The binder covered a surface of a bacterial 8-oxo-dGTP diphosphatase made up of the enzyme's N-terminal segment, several strands and the start of a helix. An 88-residue minibinder, it laid its first helix across the strands and its second along the N-terminal segment. All structures here were computed rather than measured, and every verdict on binding is a prediction drawn from a modelled interface.

Target sequence: MTGTTIKAPLAVCAAVIEKEGKVLLTQRPHGKQQGGFWEFPGGKIDPGESPHQSLKRELSEELAIEIEIDSLLETVYYHYDWGSVLIIAYLCRWTAGELAHIEVADHAWATPEQFSGYHILPADQPILDRLRSRYSEKSTKMNRKREKEMSQSTS

Starting binder sequence: MDEQEIFLSDLALAFIKFMAQEYGFEAFSEKDFVANFSEFLEENGVIISKYSEEELEEYFEKARKIMLKVYEEEKKEYEEEQKKKKKQ

Here is the predicted structure of the unmutated complex.
């Protein structure tokens, strides 16, 4: 029927939780596929869930925390031998709960400068790149604000 | 805005970026984007298990309208990026 058909990817959500200029990374449980690698927490969207519902469920299951989703940050397409995934990464805030390692081996709060110290899943690399740009833009915006305030106050 | 509209908007944006990354933004017509988005929704199982036949029709009609809106916004962004590249 249609003239052009694509191979549909599996939809996956990821939470980018920001806190004090850092983002949350979690370590995959040792003994699982790609165990020991670091990633943004999240997972597959279950049938009948929205991306927001999926992320809230996954963060509760993996870390025992509650989050609020702020906005879409980035999308990532990645090919595996078995198929393709489409990762939908949201900026989120931690709002409640005490972080516990339920379905993760460890966690870390990292700045963009610290990302190279973690063995992060290749599929998450574009999210890291987006965050580097985002934090560079924030730094530039903050510098302009300081310069503007200085010029307005020194007269 | 209801949660379903937020959901469909987020998915539509992600899907367009996926198609642009995988195939190139200019590889598909507006019609092709809409058709492939509908198939993406069906294949991921997000819709069918929850809805009556009438509810499915409303859902897909809503999805088409949202995809068209997101497509037009992304097309504008794409065209602006191409203009910047040509001026450099």
């Amino acid at each position: 029927m249609t003239g052009t058909t694509i191979k549909a990817p599996l939809a996956v959500c990821a939470a980018v939780i920001e806190k004090e200029g850092k983002v949350l990374l979690t370590q995959r449980p040792h003994g699982k596929q790609q165990g020991g690698f670091w990633e943004f927490p999240g997972g597959k969207i279950d049938p009948g869930e929205s991306p927001h519902q999926s992320l809230k469920r996954e963060l509760s299951e993996e870390l025992a925390i509650e989050i609020e989703i702020d906005s879409l940050l980035e999308t990532v397409y990645y090919h595996y031998d078995w198929g393709s995934v489409l990762i939908i990464a949201y900026l989120c805030r931690w709002t409640a709960g005490e972080l516990a390692h339920i379905e993760v081996a460890d966690h870390a709060w990292a700045t963009p400068e610290q990302f190279s110290g973690y063995h992060i899943l290749p599929a998450d690399q574009p999210i890291l790149d987006r965050l580097r740009s985002r934090y560079s833009e924030k730094s530039t915006k903050m510098n302009r604000k300081r310069e503007k305030e200085m010029s307005q106050s020194t007269s | 805005m209801d949660e379903q509209e937020i959901f469909l908007s987020d998915l539509a944006l992600a899907f367009i970026k996926f198609m642009a990354q995988e195939y190139g933004f200019e590889a598909f017509s507006e019609k092709d984007f809409v058709a492939n988005f509908s198939e993406f929704l069906e294949e991921n199982g997000v819709i069918i298990s929850k809805y009556s036949e009438e509810e499915l029709e409303e859902y897909f009609e809503k999805a088409r309208k949202i995809m068209l809106k997101v497509y037009e916004e992304e097309k504008k962004e794409y065209e602006e990026e191409q203009k910047k590249k040509k001026k450099q």

Each step made its substitutions in the running best, which was initially the starting binder.

## Step 1: M19L and F40I

Given M19L and F40I, the binder was predicted to bind the target about as well as before. Its Met19, in the first helix, had rested against target Ile6, and its Phe40, in the second, against target Pro9 and Ala11. Both replacements stayed hydrophobic, but the variant could not be placed reliably, so the tie was weak evidence that they filled the same roles. Neither was kept.

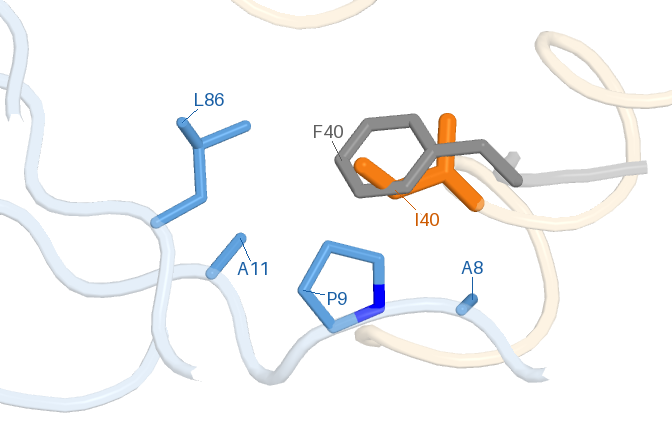
F40I near target Ala8, Pro9, Ala11 and Leu86, with the old side chain gray, the new one orange and target residues blue. Only one of the repeated predictions is pictured each time, with dashes for its possible hydrogen bonds; the discussion ignores those that don't recur across predictions.

## Step 2: F18Y and E43Q

When F18Y and E43Q were made, predicted binding was comparable. In the binder's first helix, Tyr18 reproduced the phenylalanine's contacts with target Ile6, Pro9, Tyr77 and Leu86, suggesting room for a hydroxyl on the ring. In its second helix, Glu43 had only grazed target Ala8, whereas Gln43 lay against it and hydrogen-bonded to its backbone. That bond brought no evident benefit, and the running best was unchanged.

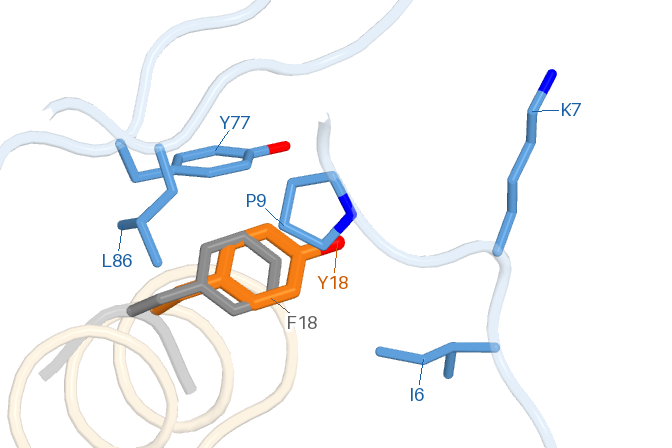
F18Y among target Ile6, Lys7, Pro9, Tyr77 and Leu86.

## Step 3: F18V and E22S

The binder bearing F18V and E22S was expected to engage the target less tightly than the running best. Binder Phe18 had bridged the target's N-terminal segment and strands, while Glu22, a helical turn away, had hydrogen-bonded to target Tyr77. No dependable pose emerged. The shorter side chains probably could not reach those partners, although either substitution might have caused the decline. Both were dropped.

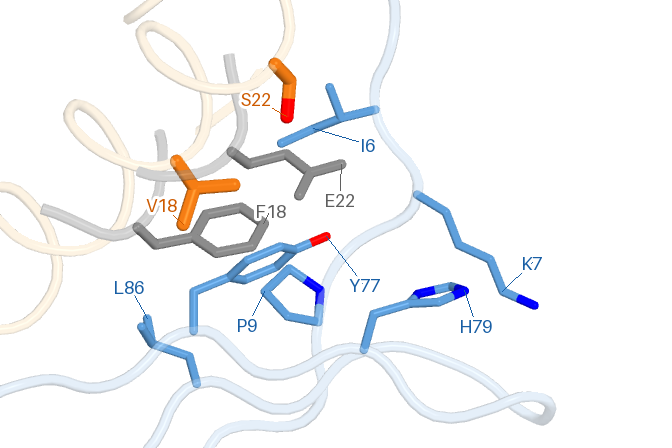
F18V and E22S with target Ile6, Lys7, Pro9, Tyr77, His79 and Leu86.

## Step 4: E22H and N36M

With E22H and N36M, the binder was predicted to bind worse, and the pair was set aside. Besides replacing the glutamate that bonded to target Tyr77, this removed the binder's Asn36, whose amide had reached from the second helix to the backbone of target Thr4 and Ile6. Methionine cannot supply equivalent hydrogen bonds, a plausible cost, but the variant's position was too uncertain to show which loss mattered.

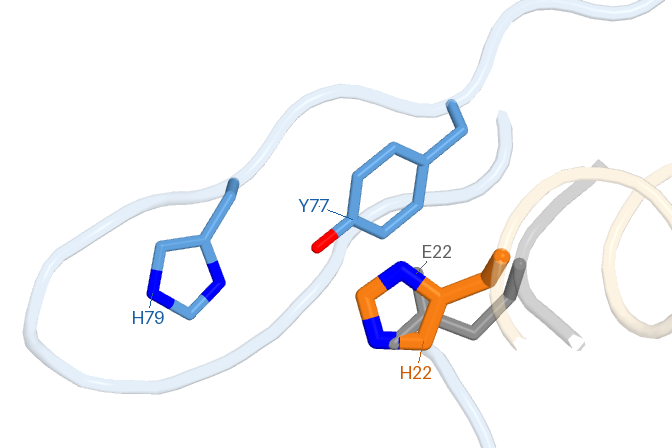
E22H beside target Tyr77 and His79.

## Step 5: D32E and I48S

Once D32E and I48S were made, predicted binding was far better, and the variant became the running best. In the binder's second helix, Glu32 only brushed target Thr4, as the aspartate had. In the following loop, Ser48 lightly touched target Gly48, where the isoleucine had found no lasting partner. Binder Asn44 also gained contact with target Leu10. These small differences did not explain so large a gain, and neither substitution could be credited alone.

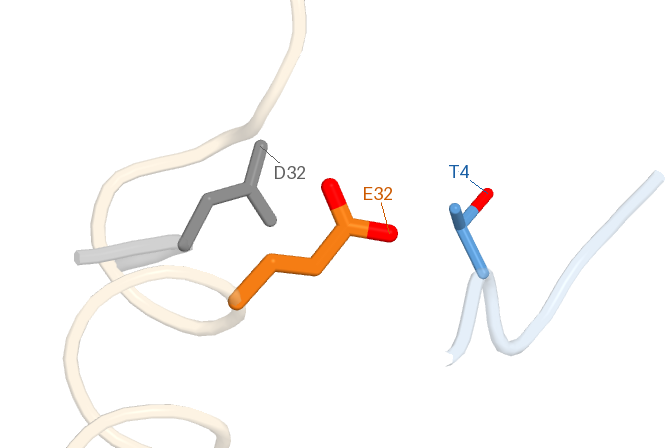
D32E near target Thr4.

## Step 6: E3D and I47S

The binder bearing E3D and I47S was modelled as engaging less tightly than the running best. Its Glu3, early in the first helix, had skimmed target Ser50 and His52, and its loop residue Ile47 had skimmed target Gly48. Neither replacement held a contact. Binder Phe7 traded target Ser50 for Tyr90, while binder Asp10 stopped resting on Tyr90 and binder Leu11 left target Pro51. Trimming these peripheral side chains may have unsettled the first helix, and the pair was not kept.

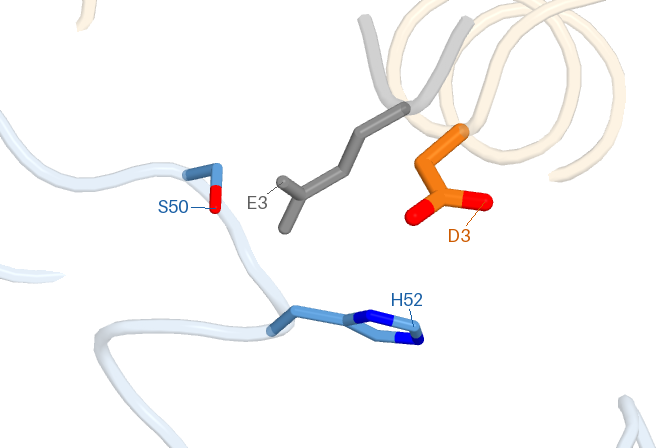
E3D near target Ser50 and His52.

## Step 7: F40Y and V46H

Given F40Y and V46H, the binder was predicted to bind worse. Its Phe40 had lain against target Ala8, Pro9, Ala11 and Leu86. Tyr40 hydrogen-bonded to the Pro9 backbone but gave up Ala11 and Leu86. In the binder's loop, His46 replaced the valine's firm contact with target Ile45 with glancing ones.

The pose shifted, bringing binder Phe7 onto target Ile45 but separating binder Asp10, Leu11 and Phe15 from target Leu72, Pro51 and Ile6, respectively. Added bulk and polarity may have suited these hydrophobic sites poorly. Both substitutions were discarded.

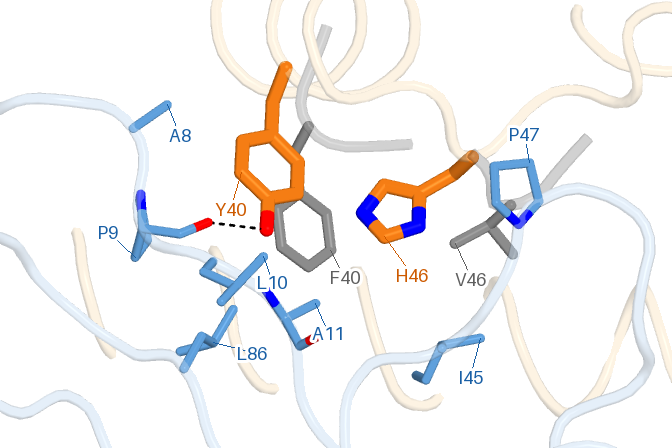
F40Y and V46H with target Ala8, Pro9, Leu10, Ala11, Ile45, Pro47 and Leu86.

## Step 8: F7L and F18L

When F7L and F18L were made, predicted binding was far poorer, and neither was retained. In the binder's first helix, Phe7 had covered target Ser50 and Pro51, and Phe18 had met target Pro9 and Tyr77. No trustworthy pose was obtained. Taken with the tolerated tyrosine and the decline with valine, this suggested that binder position 18 needed a ring's broad face, though no variant tested that alone.

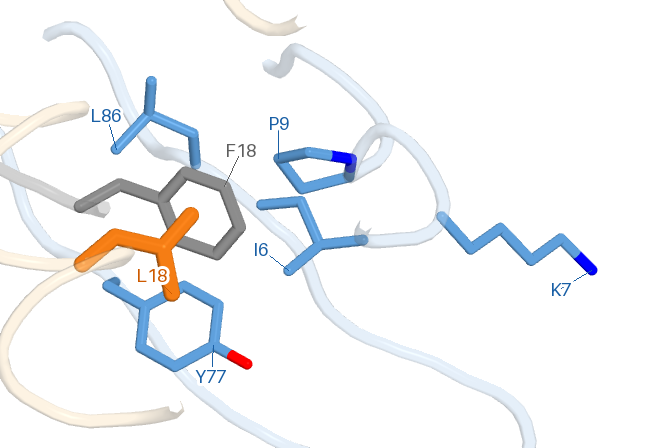
F18L among target Ile6, Lys7, Pro9, Tyr77 and Leu86.

## Step 9: F7E and A14G

The binder bearing F7E and A14G was predicted to engage more tightly, and it became the running best. Its Glu7 kept the phenylalanine's contact with target Pro51 and added hydrogen bonds to target Ser50 and His52, including the His52 backbone. Binder Glu3 now bonded to His52 as well. A carboxylate suits the start of a helix, where backbone NH groups lack partners, which may explain the gain.

Further along the binder's first helix, Gly14 retained little of the alanine's contact with target Thr75 and Leu86, and its own effect was not isolated. Binder Met19 and Glu43 lost touch with target Ile6 and Ala8, respectively.

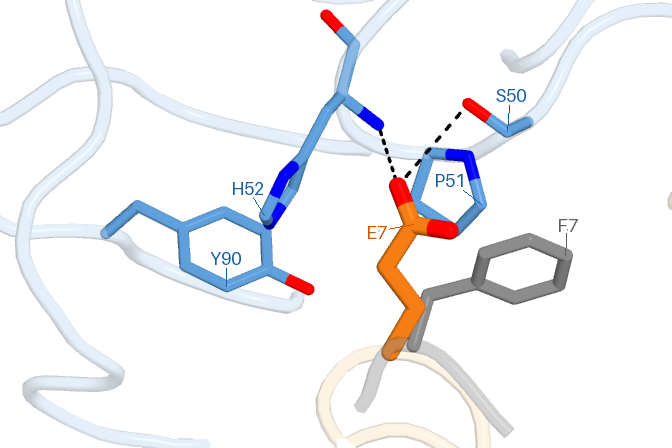
F7E with target Ser50, Pro51, His52 and Tyr90.

## Step 10: V46I and Y51W

With V46I and Y51W, both in the binder's loop, binding was expected to improve, and both were carried forward. Binder Ile46 stayed against target Ile45 but lost the valine's contact with target Pro51. Neither tyrosine nor tryptophan at binder position 51 touched the target consistently. Binder Asn36 gained a bond to the backbone of target Ile6, and binder Glu43 returned to target Ala8. The larger side chains may have steadied the loop, but the contacts did not establish a cause.

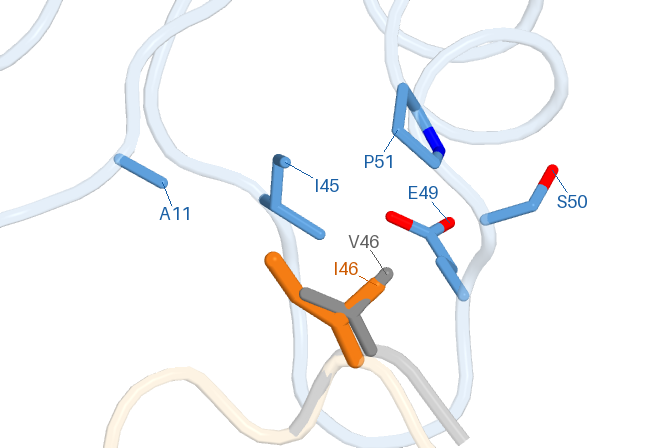
V46I with target Ala11, Ile45, Glu49, Ser50 and Pro51.

## Step 11: E3S and G45H

When E3S and G45H were made, predicted binding was far poorer. Binder Ser3 lost the glutamate's hydrogen bond and contact with target His52, echoing the shorter aspartate's failure to reach it. In the binder's loop, His45 preserved the glycine's backbone bond to target Gly48 and added contact with target Pro47, while binder Asp10 no longer lay against target Tyr90. Losing the His52 bond could have been responsible, as could strain from replacing a flexible glycine. The running best stood.

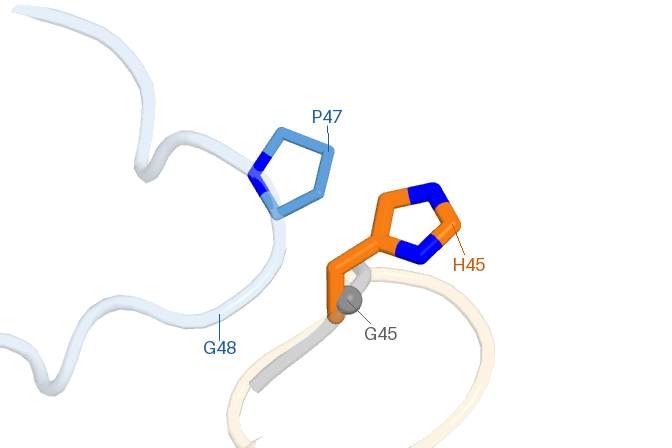
G45H beside target Pro47 and Gly48.

## Step 12: K50S and E58R

The binder bearing K50S and E58R was predicted to engage about as tightly as the running best, and was not adopted. These positions, in its loop and third helix, had no persistent target contact before or after, which probably explained why even a charge reversal mattered little. Binder Glu43 slipped off target Ala8 without evident cost.

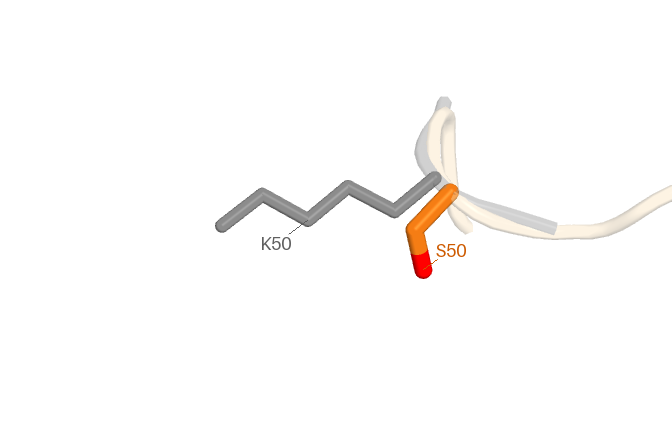
K50S, with no target residue close enough to be drawn.

## Step 13: Q21M and E32P

Given Q21M and E32P, the binder was predicted to bind far worse. Its Met21, in the first helix, lay against target Tyr77 just as the glutamine had, but its Pro32 lost the glutamate's faint contacts with target Met1 through Thr4. Binder Phe15 and Phe18 came away from target Ile6, Phe18 picked up target Ser84, and binder Asn36 lost its bond to the Ile6 backbone. Proline may have distorted the second helix and loosened the hold on the target's N-terminal segment, although Q21M could not be excluded. Neither was kept.

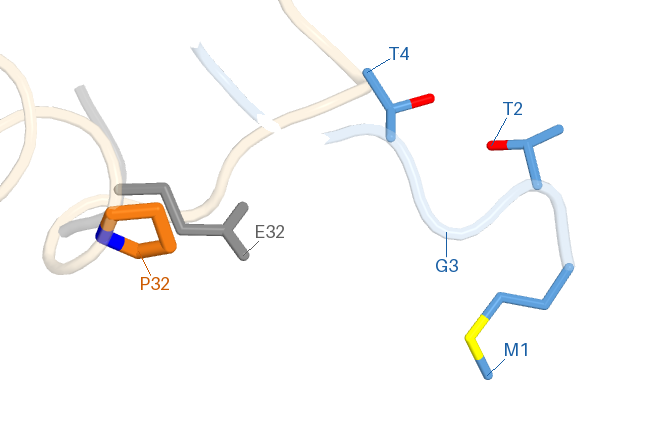
E32P near target Met1, Thr2, Gly3 and Thr4.

## Step 14: E39D and E61D

When E39D and E61D were made, predicted binding was comparable, leaving the running best in place. These substitutions, in the binder's second and third helices, preserved charge at positions with no regular target partner. Binder Asp10 ceased resting against target Tyr90, so that contact alone seemed unlikely to explain the decline in step 11.

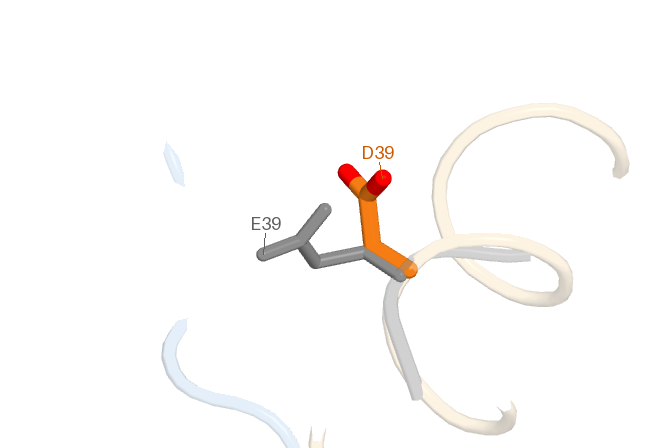
E39D, with no target residue near enough to be shown.

## Step 15: D10L and E22Q

The binder bearing D10L and E22Q was expected to engage far less tightly than the running best, and was rejected. Along its first helix, Asp10 had touched target Leu72 and hydrogen-bonded to target Tyr90, while Glu22 had bonded to target Tyr77 and His79. Leucine cannot accept such a bond, and glutamine lacks the charge that strengthens one. Either loss could have mattered, but no reliable pose was available to check.

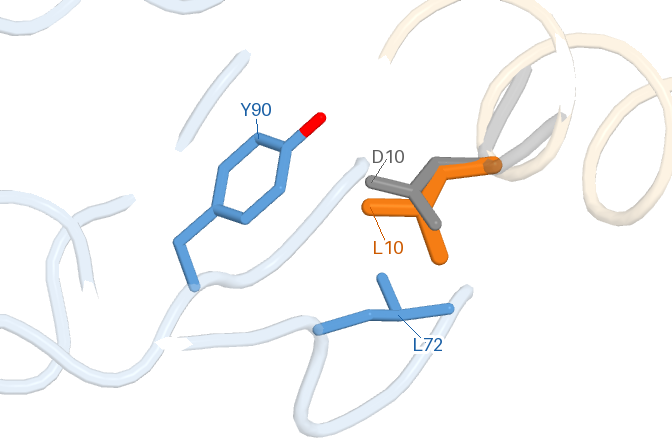
D10L near target Leu72 and Tyr90, with the variant laid onto the earlier design's pose.

## The final design

The best design overall came from step 10 and carried F7E, A14G, D32E, V46I, I48S and Y51W. It was predicted to bind far better than the starting binder, with a confidently modelled interface.

Final binder sequence: MDEQEIELSDLALGFIKFMAQEYGFEAFSEKEFVANFSEFLEENGIISSKWSEEELEEYFEKARKIMLKVYEEEKKEYEEEQKKKKKQ

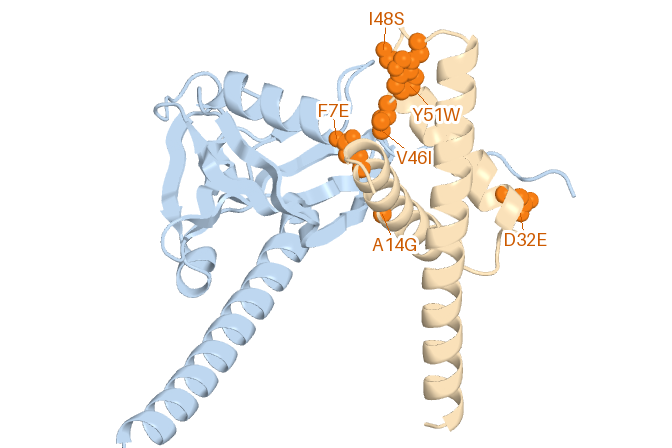
The whole final complex, with the target pale blue, the binder pale orange and side chains that differ from the start as orange spheres.

## What the target wanted

The predictions favored a hydrophobic center bordered by acidic side chains, although paired substitutions left individual contributions uncertain. On the binder's first helix, that meant glutamates at positions 3 and 7 for the target's Ser50 and His52 patch, Asp10 for target Tyr90, and Glu22 for target Tyr77 and His79. Between them, binder Leu11 covered target Pro51 and Ile88, and an aromatic ring at binder position 18 joined Phe15 around target Ile6 and Pro9.

On the second helix, the favored design used Asn36 and Asn44 to bond to the target's N-terminal backbone, and Phe40 to bridge from that segment to target Leu86. Its loop placed an aliphatic residue at position 46 against target Ile45, with Gly45 and Ile47 making backbone bonds to target Gly48. Glu32, Ser48, Gly14 and Trp51 accompanied predicted gains without a clear role of their own.

The predictions weighed against variants that shortened or neutralized the binder's contacting acids, removed its ring at position 18, replaced Asn36 or Gly45, put proline at 32, or added polar bulk at 40 and 46. The changes tried at binder positions 39, 50, 58 and 61, which made no steady target contact, did little to predicted binding.